Residue replacements in a nanobody against a Turicibacter acyl-ACP thioesterase

The target was an acyl-ACP thioesterase from Turicibacter: MYQTRGRIRFSEIGEDGRLTLHHLINYFQDCSTFQLEDIGLGTDYFMQQDLAFYILSWQIEINRLPRLGEEIKVGTLIYDCRGMFGYRNYVLFGANDEVLAYANVCGCFLSVKTGSFVKLTIDEIEKYPIEPKWEMTYLPRKIKAPKAEKYMDAIRVSQFQIDTNGHMNNSQYVAIASEYLPAQIQVKQVRVEYKKAAKLGDCLVPTIARQEDIYYVTLCDQELNPYAIVAFQVE

The starting nanobody, numbered sequentially like the target, was: DVQLQASGGGSVQAGGSLRLSCVASQNVFGNGSSGWYRQVPGSQRERVALIYYDSTAYAGSVEGRFTISRDNAKNSIYLQMNNLKPEDSAVYYCRAKFGREYWGQGTQVTVSS

Predicted complex (target, then binder):
């Protein structure tokens, strides 16, 4: 398993002194970005091959979020590249390899030129280190949210939320959605389904629903078509 | 620990056929990339065939003559080699790439003209 080391920074914590959910996603995404760069399958390789990889879903399981100054390791592995889909796990480790959080990601390969889905050839797949998947309960990537109970005021996508691809960074959807959770809530699971990318100046209309111990925050356009569905399972 | 055992090599005249087998002690063929490689003494080991789920690839020199297959129930991969040529003579190694890289001990194929 490819691993990177870090220490939780002041800029990465919330009011409770713990790593925020969207910064957890940033740690995961950086780990896989570094892995791919280190093996020659980074941004330059993807550009030369006319490839993009779009994350379709997250499933994140949280035992505990680390505090300011904790030393951590982030691990990642690729476990499948069948069809147009790629599958990856992430793990956040604390001291003595304590498992703090772990995740499953599903994404798809696309041609940048055509926008069409791409199935990798076996020669392309051979370049990736395929490993046994992390032992966890795997949920469907699609989220069935209940009917919205509240419609919140629209918010506008700002420049600081835009990544190098010209679209809202995937972690920002979770940052926005987290604003609609009750204060001081303990999140045990985050699931995200991405439907379409938001761009600078787009309006997001958050909708909120609750079913049992799960809060659903769907970030919609003005026609109420979702950009992303975020499900938070709480204590 | 995973062990790969290659077998089915032997001597055959040009135009003949052989079937290589590789049995793994654990399931490393089902979810990983697997294949056959060959090596002539003094040369680099070269790729012959690969399999990943339902996808296959072959070296140009063997395409149309060799067929790789997998039997997950038997933890095995196979190489059917038809219309053999003297230049196919080599030690053939099976390989599994799943978490780690695993190699068989090799099986000698000798094709006489």
């Amino acid at each position: 398993m490819y691993q990177t080391r870090g220490r939780i920074r002041f800029s990465e914590i919330g009011e409770d002194g713990r790593l925020t959910l969207h910064h957890l996603i940033n740690y995961f995404q950086d780990c896989s970005t570094f892995q791919l760069e280190d093996i020659g399958l980074g941004t330059d390789y993807f550009m030369q091959q006319d490839l993009a990889f779009y994350i379709l879903s997250w499933q994140i399981e949280i035992n505990r979020l680390p505090r300011l100054g904790e030393e951590i390791k982030v691990g990642t592995l690729i476990y499948d590249c069948r069809g147009m889909f790629g599958y990856r796990n992430y793990v956040l480790f604390g001291a003595n390899d304590e498992v703090l959080a772990y995740a499953n990601v599903c994404g798809c390969f696309l041609s940048v030129k055509t926008g069409s889905f791409v199935k990798l050839t076996i020669d392309e797949i051979e370049k990736y280190p395929i490993e046994p998947k992390w032992e966890m309960t795997y949920l469907p990537r699609k989220i069935k949210a209940p009917k919205a109970e509240k419609y919140m005021d629209a918010i506008r996508v700002s420049q600081f939320q835009i990544d190098t691809n010209g679209h809202m960074n995937n972690s920002q959807y979770v940052a926005i959605a987290s604003e609609y959770l009750p204060a001081q809530i303990q999140v045990k699971q985050v699931r995200v389904e991405y439907k379409k990318a938001a761009k600078l100046g787009d309006c997001l209309v958050p909708t909120i629903a609750r079913q049992e111990d799960i809060y659903y925050v769907t970030l919609c356009d003005q026609e109420l078509n979702p950009y992303a569905i975020v499900a938070f399972q709480v204590e | 620990d995973v062990q790969l055992q290659a077998s089915g090599g032997g001597s055959v005249q040009a135009g003949g056929s052989l079937r290589l087998s590789c049995v793994a002690s654990q399931n490393v063929f089902g979810n990983g990339s697997s294949g056959w490689y060959r090596q002539v003494p003094g040369s680099q080991r070269e790729r012959v065939a690969l399999i990943y789920y339902d996808s296959t690839a072959y070296a140009g020199s063997v395409e149309g003559r060799f067929t790789i297959s997998r039997d997950n129930a038997k933890n095995s991969i196979y190489l059917q080699m038809n219309n053999l040529k003297p230049e196919d003579s080599a030690v053939y190694y099976c390989r599994a790439k799943f978490g780690r890289e695993y190699w068989g001990q090799g099986t000698q194929v000798t094709v006489s003209s």

All structures and binding changes described here were computed predictions, and none was measured.

The first variant made two replacements in the nanobody, Thr56Ile and Phe98Arg. Thr56, in CDR2, only grazed the target's Ile122, while Phe98, in CDR3, lay against its Ile130, Glu131 and Pro132. The result was a large predicted loss. Ile56 made no lasting contact, and Arg98 no longer reached Ile130, suggesting that a charged chain suited this largely nonpolar patch less than a ring did.

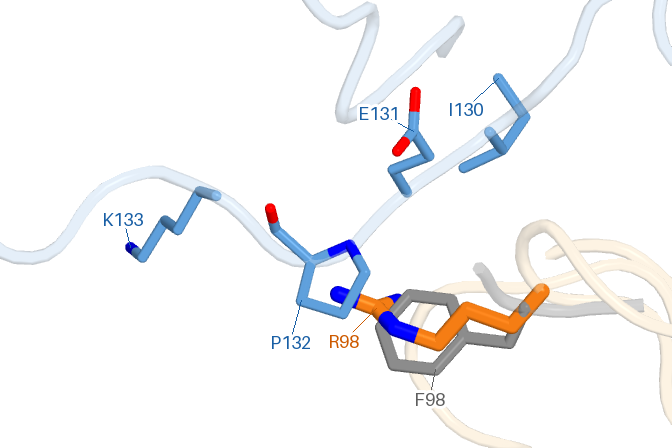
Phe98Arg is shown near target residues Ile130 to Lys133, with the old side chain gray, the new one orange and the target blue. In every panel, a dashed line is a polar contact in that particular model; the text follows the consensus of the predictions, so the two can differ.

The next variant combined Ile51Phe, Ser55Asn, Arg95Tyr and Phe98Leu. Ile51 and Ser55 had been marginal contacts, Arg95 had formed a salt bridge with the target's Glu126, and Phe98 had covered the Ile130 patch. Predicted binding was far weaker than for the starting design. The nanobody could not be placed reliably, so the missing salt bridge was only a possible cause.

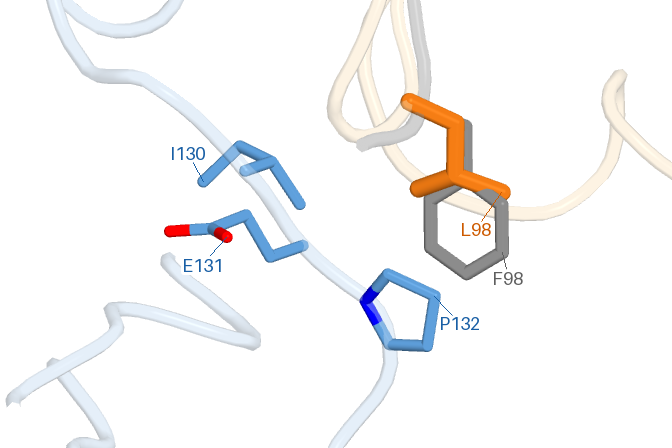
Phe98Leu is overlaid on the earlier pose beside the target's Ile130, Glu131 and Pro132.

Ser34Ala, Tyr53Arg, Ala57Gly and Phe98Tyr came next, again changing the ring on the Ile130 patch. Ser34 had no stable partner, Tyr53 rested on the target's Arg82, and Ala57 brushed its Ile122 and Asp123. This variant outperformed the start in silico and became the best design so far. Arg53 formed a salt bridge with the target's Asp80, which may have outweighed repulsion from nearby Arg82. Tyr98 kept a ring against Glu131 and Pro132, and the nanobody's Ser55 settled onto Ile122. All four replacements were carried forward, their separate contributions unknown.

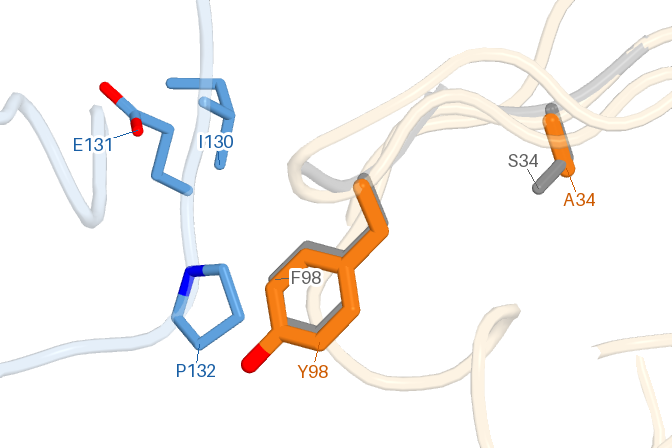
Phe98Tyr and Ser34Ala appear with the target's Ile130, Glu131 and Pro132.

That design then received Leu50Asp, Arg53Ala and Thr56Ser. Leu50 had sat against the target's Ile122 and Glu126, Arg53 had paired with Asp80, and Thr56 had skimmed Ile122. The combination was expected to reduce affinity sharply, and no dependable pose emerged. Plausibly, an aspartate was a poor neighbor for both a hydrocarbon side chain and another acid, while alanine could not keep the salt bridge.

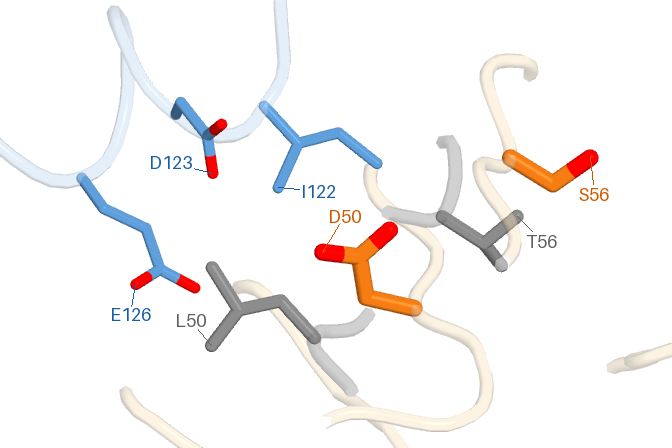
Leu50Asp and Thr56Ser are drawn with the target's Ile122, Asp123 and Glu126.

Another variant carried Asn31Glu, Tyr52Phe, Thr56Glu and Tyr98Gln. Tyr52 had hydrogen-bonded to the target's Asp80 and the backbone of Cys81, nestling among Cys81, Ile122, Ile125 and Ile130. Tyr98 had covered Glu131 and Pro132, while Asn31 and Thr56 were peripheral. The variant underperformed badly in silico. With its placement uncertain, the reasons were conjecture: it lacked a bonding hydroxyl at 52 and a ring at 98, and brought two more acids toward an acidic surface.

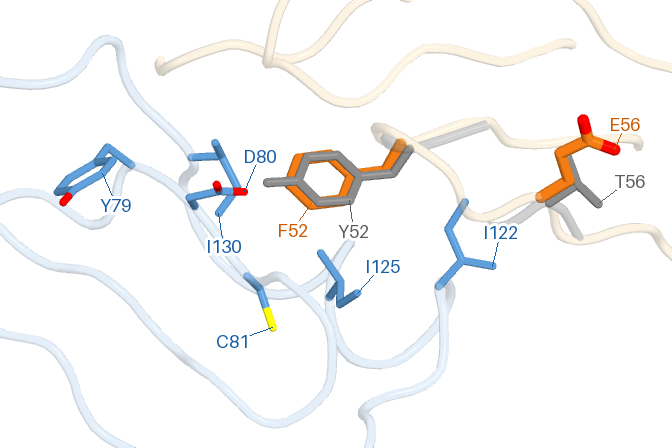
Tyr52Phe and Thr56Glu are shown with target residues including Asp80, Cys81, Ile122 and Ile125.

Gly30Glu and Ser33Thr in CDR1 were then joined by Ser55Asp in CDR2. Gly30 had no regular contact, Ser33 hydrogen-bonded to the target's Glu126, and Ser55 leaned on its Ile122. This brought a predicted gain, and all three entered the best design so far. Asp55 stayed against Ile122 and added a salt bridge to the target's Lys119. Thr33 traded the hydrogen bond for packing against Glu126, which also gained a salt bridge from the nanobody's framework residue Arg47. Glu30 remained unengaged. Better charge pairing was a likely explanation, although no replacement was tested alone.

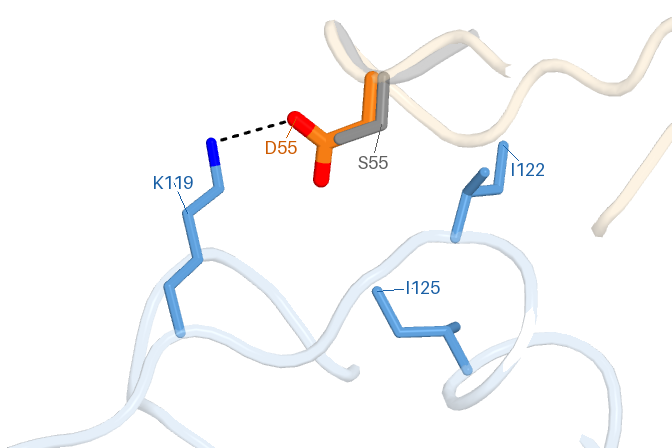
Ser55Asp appears beside the target's Lys119, Ile122 and Ile125.

The following variant introduced Asp55Ser, Arg95Ser and Tyr98Leu, at residues that had met the target's Lys119, Glu126 and Ile130 patch, respectively. Predicted binding was weaker. Leu98 still covered the patch, but both salt bridges disappeared, and the nanobody's Thr33 and Lys97 also lost contacts with Glu126. The loss probably reflected this thinning of interactions around charged target residues.

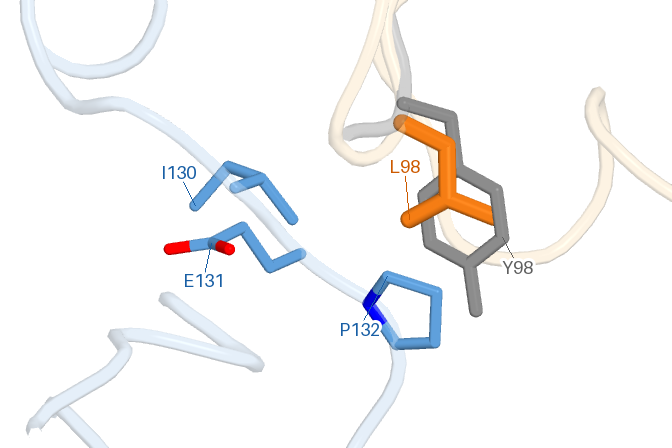
Tyr98Leu is shown against the target's Ile130, Glu131 and Pro132.

Thr33Lys, Asp54Phe, Gly57Ser and Tyr98Leu were tried together. Thr33 had touched the target's Glu126 and Tyr98 its Ile130 patch, whereas Asp54 and Gly57 had little or no contact. The outcome was a predicted loss. Lys33 reached the target's Ile125 and Ile130 and bonded to the backbone of Glu126 and Tyr128, but the nanobody's Arg47, Asp55 and Lys97 each gave up an interaction. The long lysine may have made its contacts at the expense of others.

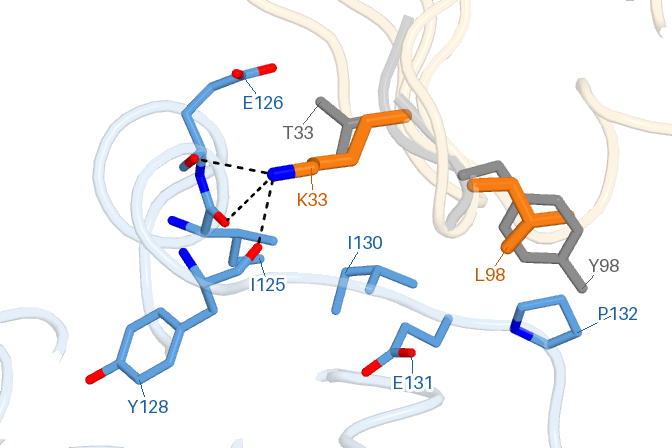
Thr33Lys and Tyr98Leu appear with target residues including Ile125, Glu126, Tyr128 and Ile130.

Three CDR2 replacements followed: Leu50Tyr, Thr56Ser and Gly57Asn. Leu50 had rested on the target's Ile122 and Glu126, and the other two had only just reached Ile122. Predicted binding fell steeply. Tyr50 kept both contacts and even hydrogen-bonded to Glu126, yet the nanobody's Arg47 lost its bridge to that glutamate and Tyr52 parted from the target's Ile130. The larger ring may have crowded its neighbors.

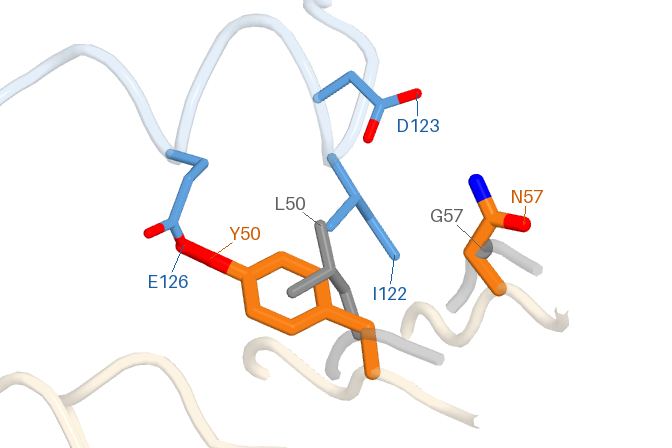
Leu50Tyr and Gly57Asn are drawn beside the target's Ile122, Asp123 and Glu126.

Next came Arg53Asn, Arg95Phe and Tyr98Trp. The two arginines had paired with the target's Asp80 and Glu126, and Tyr98 had spanned Ile130 to Pro132. This variant was expected to reduce affinity greatly. Asn53 offered Asp80 only a hydrogen bond, Phe95 found no steady partner, and Trp98 missed Glu131. Removing two positive charges that faced acids seemed the likeliest cause, though the bulkier tryptophan could have contributed.

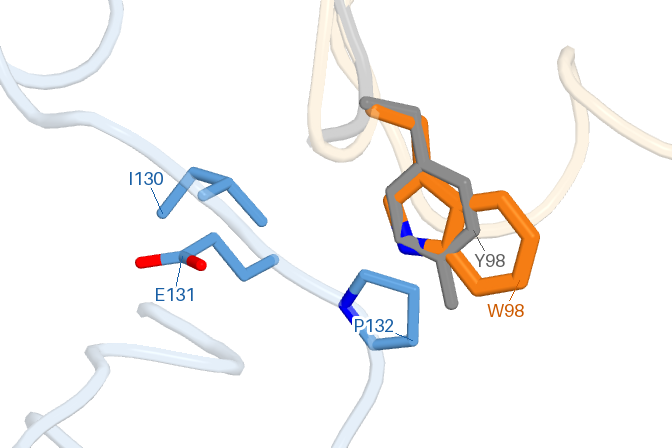
Tyr98Trp is shown with the target's Ile130, Glu131 and Pro132.

Leu50Val, Tyr52Arg, Arg53Gly and Tyr98Asn made up the next variant. Between them, the original residues had covered the target's Ile122, Ile125 and Ile130 and bonded to its Asp80. In silico, the variant fell far short of the best design so far. No trustworthy arrangement of the complex was found, perhaps because so much nonpolar surface had gone at once, along with both partners for Asp80.

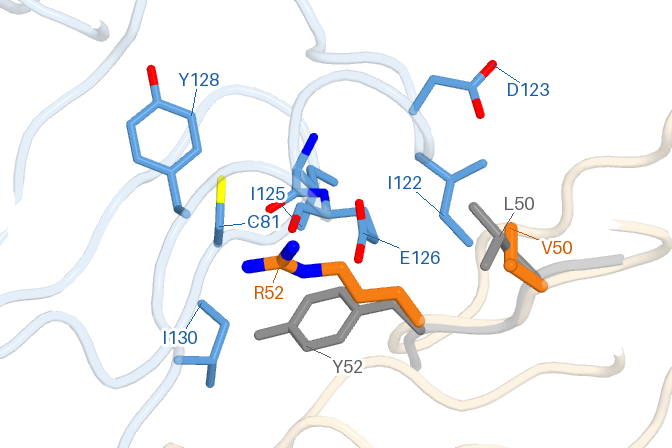
Tyr52Arg and Leu50Val are overlaid on the earlier pose near the target's Cys81, Ile122, Ile125 and Glu126.

Glu30Gly, Thr33Ser, Arg53Tyr and Gly57Ala then restored four starting residues. Thr33 had lain against the target's Glu126 and Arg53 had bridged to its Asp80, while Glu30 and Gly57 had made little or no contact. Predicted binding weakened. Ser33 regained its hydrogen bond and Tyr53 rested on the target's Arg82, but the Asp80 salt bridge was gone, as was the one from the nanobody's Arg47 to Glu126. Those charge pairs appeared to be worth more than what replaced them.

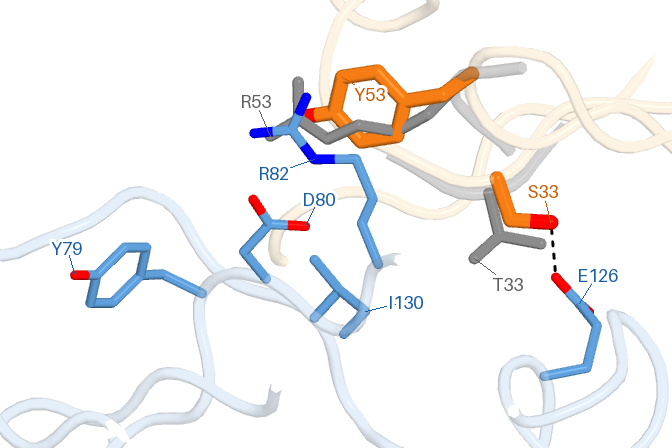
Arg53Tyr and Thr33Ser appear with target residues including Asp80, Arg82 and Glu126.

A further variant combined Asn31Tyr, Gly57Ala, Tyr98Phe and Arg100Gly. Asn31 and Gly57 had grazed the target's Ile130 and Ile122, Tyr98 had covered its usual patch, and Arg100 had no lasting contact. Predicted binding was essentially unchanged, and the variant was not kept. Phe98 touched the same three residues, suggesting that the hydroxyl mattered little there. New packing by the nanobody's Ala57 and Leu50 may have offset the loss of Arg47's bridge to the target's Glu126.

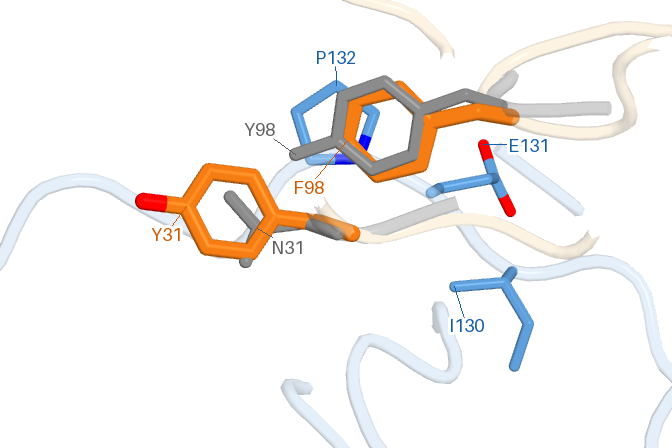
Tyr98Phe and Asn31Tyr are drawn with the target's Ile130, Glu131 and Pro132.

Leu50Phe was then paired with Asp54Leu. Leu50 had contacted the target's Ile122 and Glu126, whereas Asp54 had no consistent partner. A large predicted loss followed. Phe50 retained the leucine's contacts, and the nanobody's Tyr37 and Arg47 gained contacts with Glu126, but Thr33 came away from Glu126 and Tyr52 from Ile122. As with tyrosine, a ring at 50 seemed to disturb the surrounding fit, although an effect of Leu54 could not be excluded.

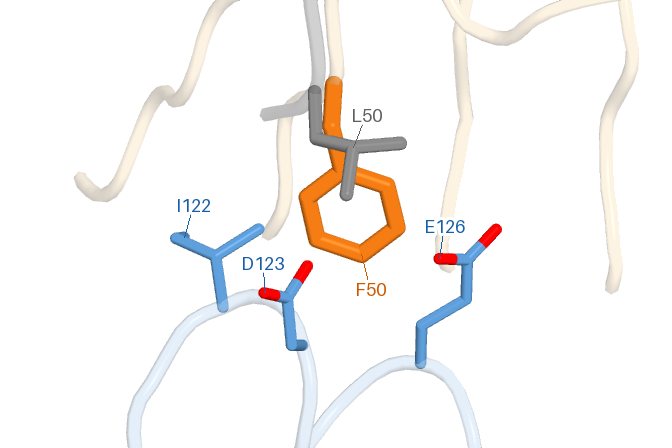
Leu50Phe is shown beside the target's Ile122, Asp123 and Glu126.

Thr33Ser, Arg53Tyr and Gly57Ala were also tried with Glu30 left in place. The outgoing residues had touched the target at Glu126, at Asp80 and Arg82, and faintly at Ile122, respectively. This variant underperformed in silico. Tyr53 again lacked the Asp80 salt bridge, and the nanobody's Arg47 lost its bridge to Glu126. Since the loss occurred with either residue at 30, it pointed to these three replacements as a group.

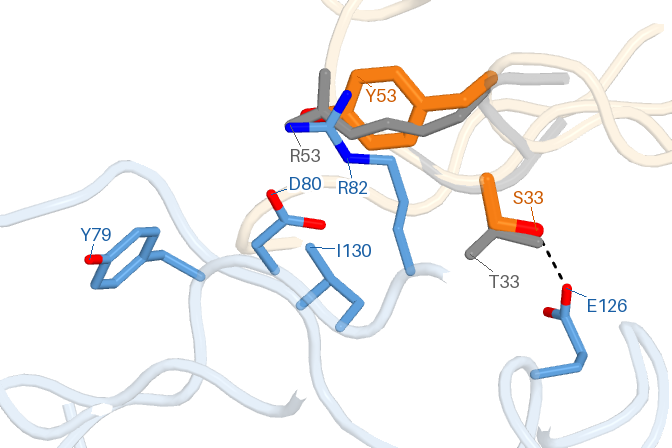
Arg53Tyr and Thr33Ser are drawn near the target's Tyr79, Asp80, Arg82, Glu126 and Ile130.

In CDR3, Lys97Gln was combined with Arg100Gly. Lys97 had formed a salt bridge with the target's Glu126 and a hydrogen bond to its backbone, while Arg100 had no stable contact. The pair was expected to enhance affinity, and the variant became the best design so far. Gln97 lay against the target's Pro129 and bonded to the backbone of Ile130, and the nanobody's Tyr37 gained a hydrogen bond to Glu126, although Tyr52 and Asp55 each lost a packing contact. With two arginines already serving Glu126, position 97 may have been more useful holding the adjacent loop, but the glycine's share was not isolated.

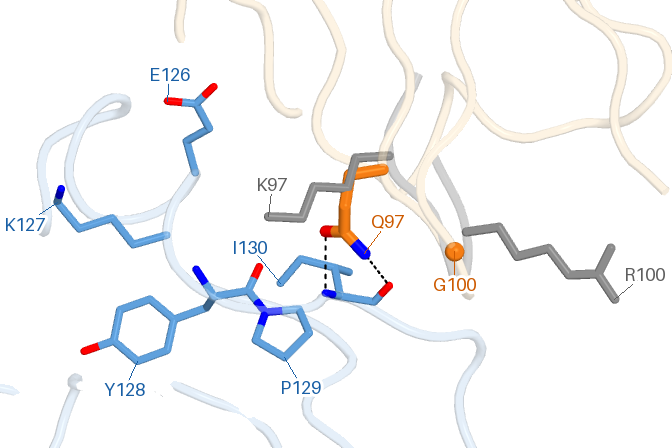
Lys97Gln and Arg100Gly appear with target residues Glu126 to Ile130.

That variant was the best overall, with a confidently modelled interface and far stronger predicted binding than the start. It carried Gly30Glu, Ser33Thr, Ser34Ala, Tyr53Arg, Ser55Asp, Ala57Gly, Lys97Gln, Phe98Tyr and Arg100Gly.

Its sequence was: DVQLQASGGGSVQAGGSLRLSCVASQNVFENGTAGWYRQVPGSQRERVALIYRDDTGYAGSVEGRFTISRDNAKNSIYLQMNNLKPEDSAVYYCRAQYGGEYWGQGTQVTVSS

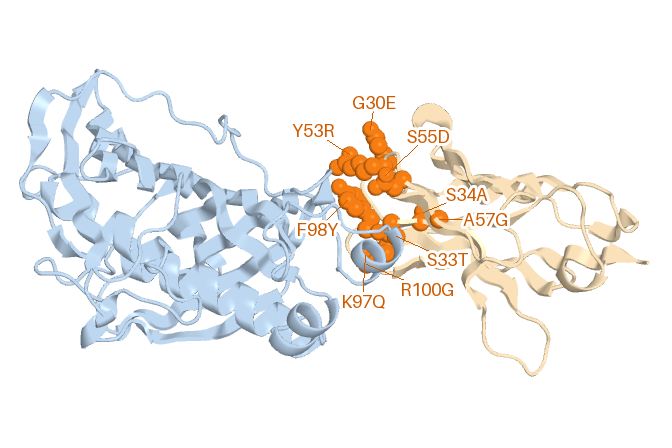
The whole final complex is shown with the target pale blue, the nanobody pale orange and side chains that differ from the start as orange spheres.

Taken together, the predictions favored a binder that covered the target's isoleucines and matched the charges around them. In CDR2, that meant leucine at 50 against Ile122, tyrosine at 52 for both packing and hydrogen bonds, arginine at 53 for Asp80 and aspartate at 55 for Lys119. The target's Glu126 was best surrounded by the nanobody's Arg47 and Arg95, supported by Thr33 and Tyr37. Along the target's Pro129 to Pro132 loop, the favored CDR3 offered glutamine at 97, tyrosine or phenylalanine at 98, and a backbone hydrogen bond from Gly99. Because replacements always came in groups, these preferences remained inferences. The predictions disfavored variants that put an acid or a ring at 50, replaced Tyr52, removed the arginine at 53 or 95, or gave up the ring at 98.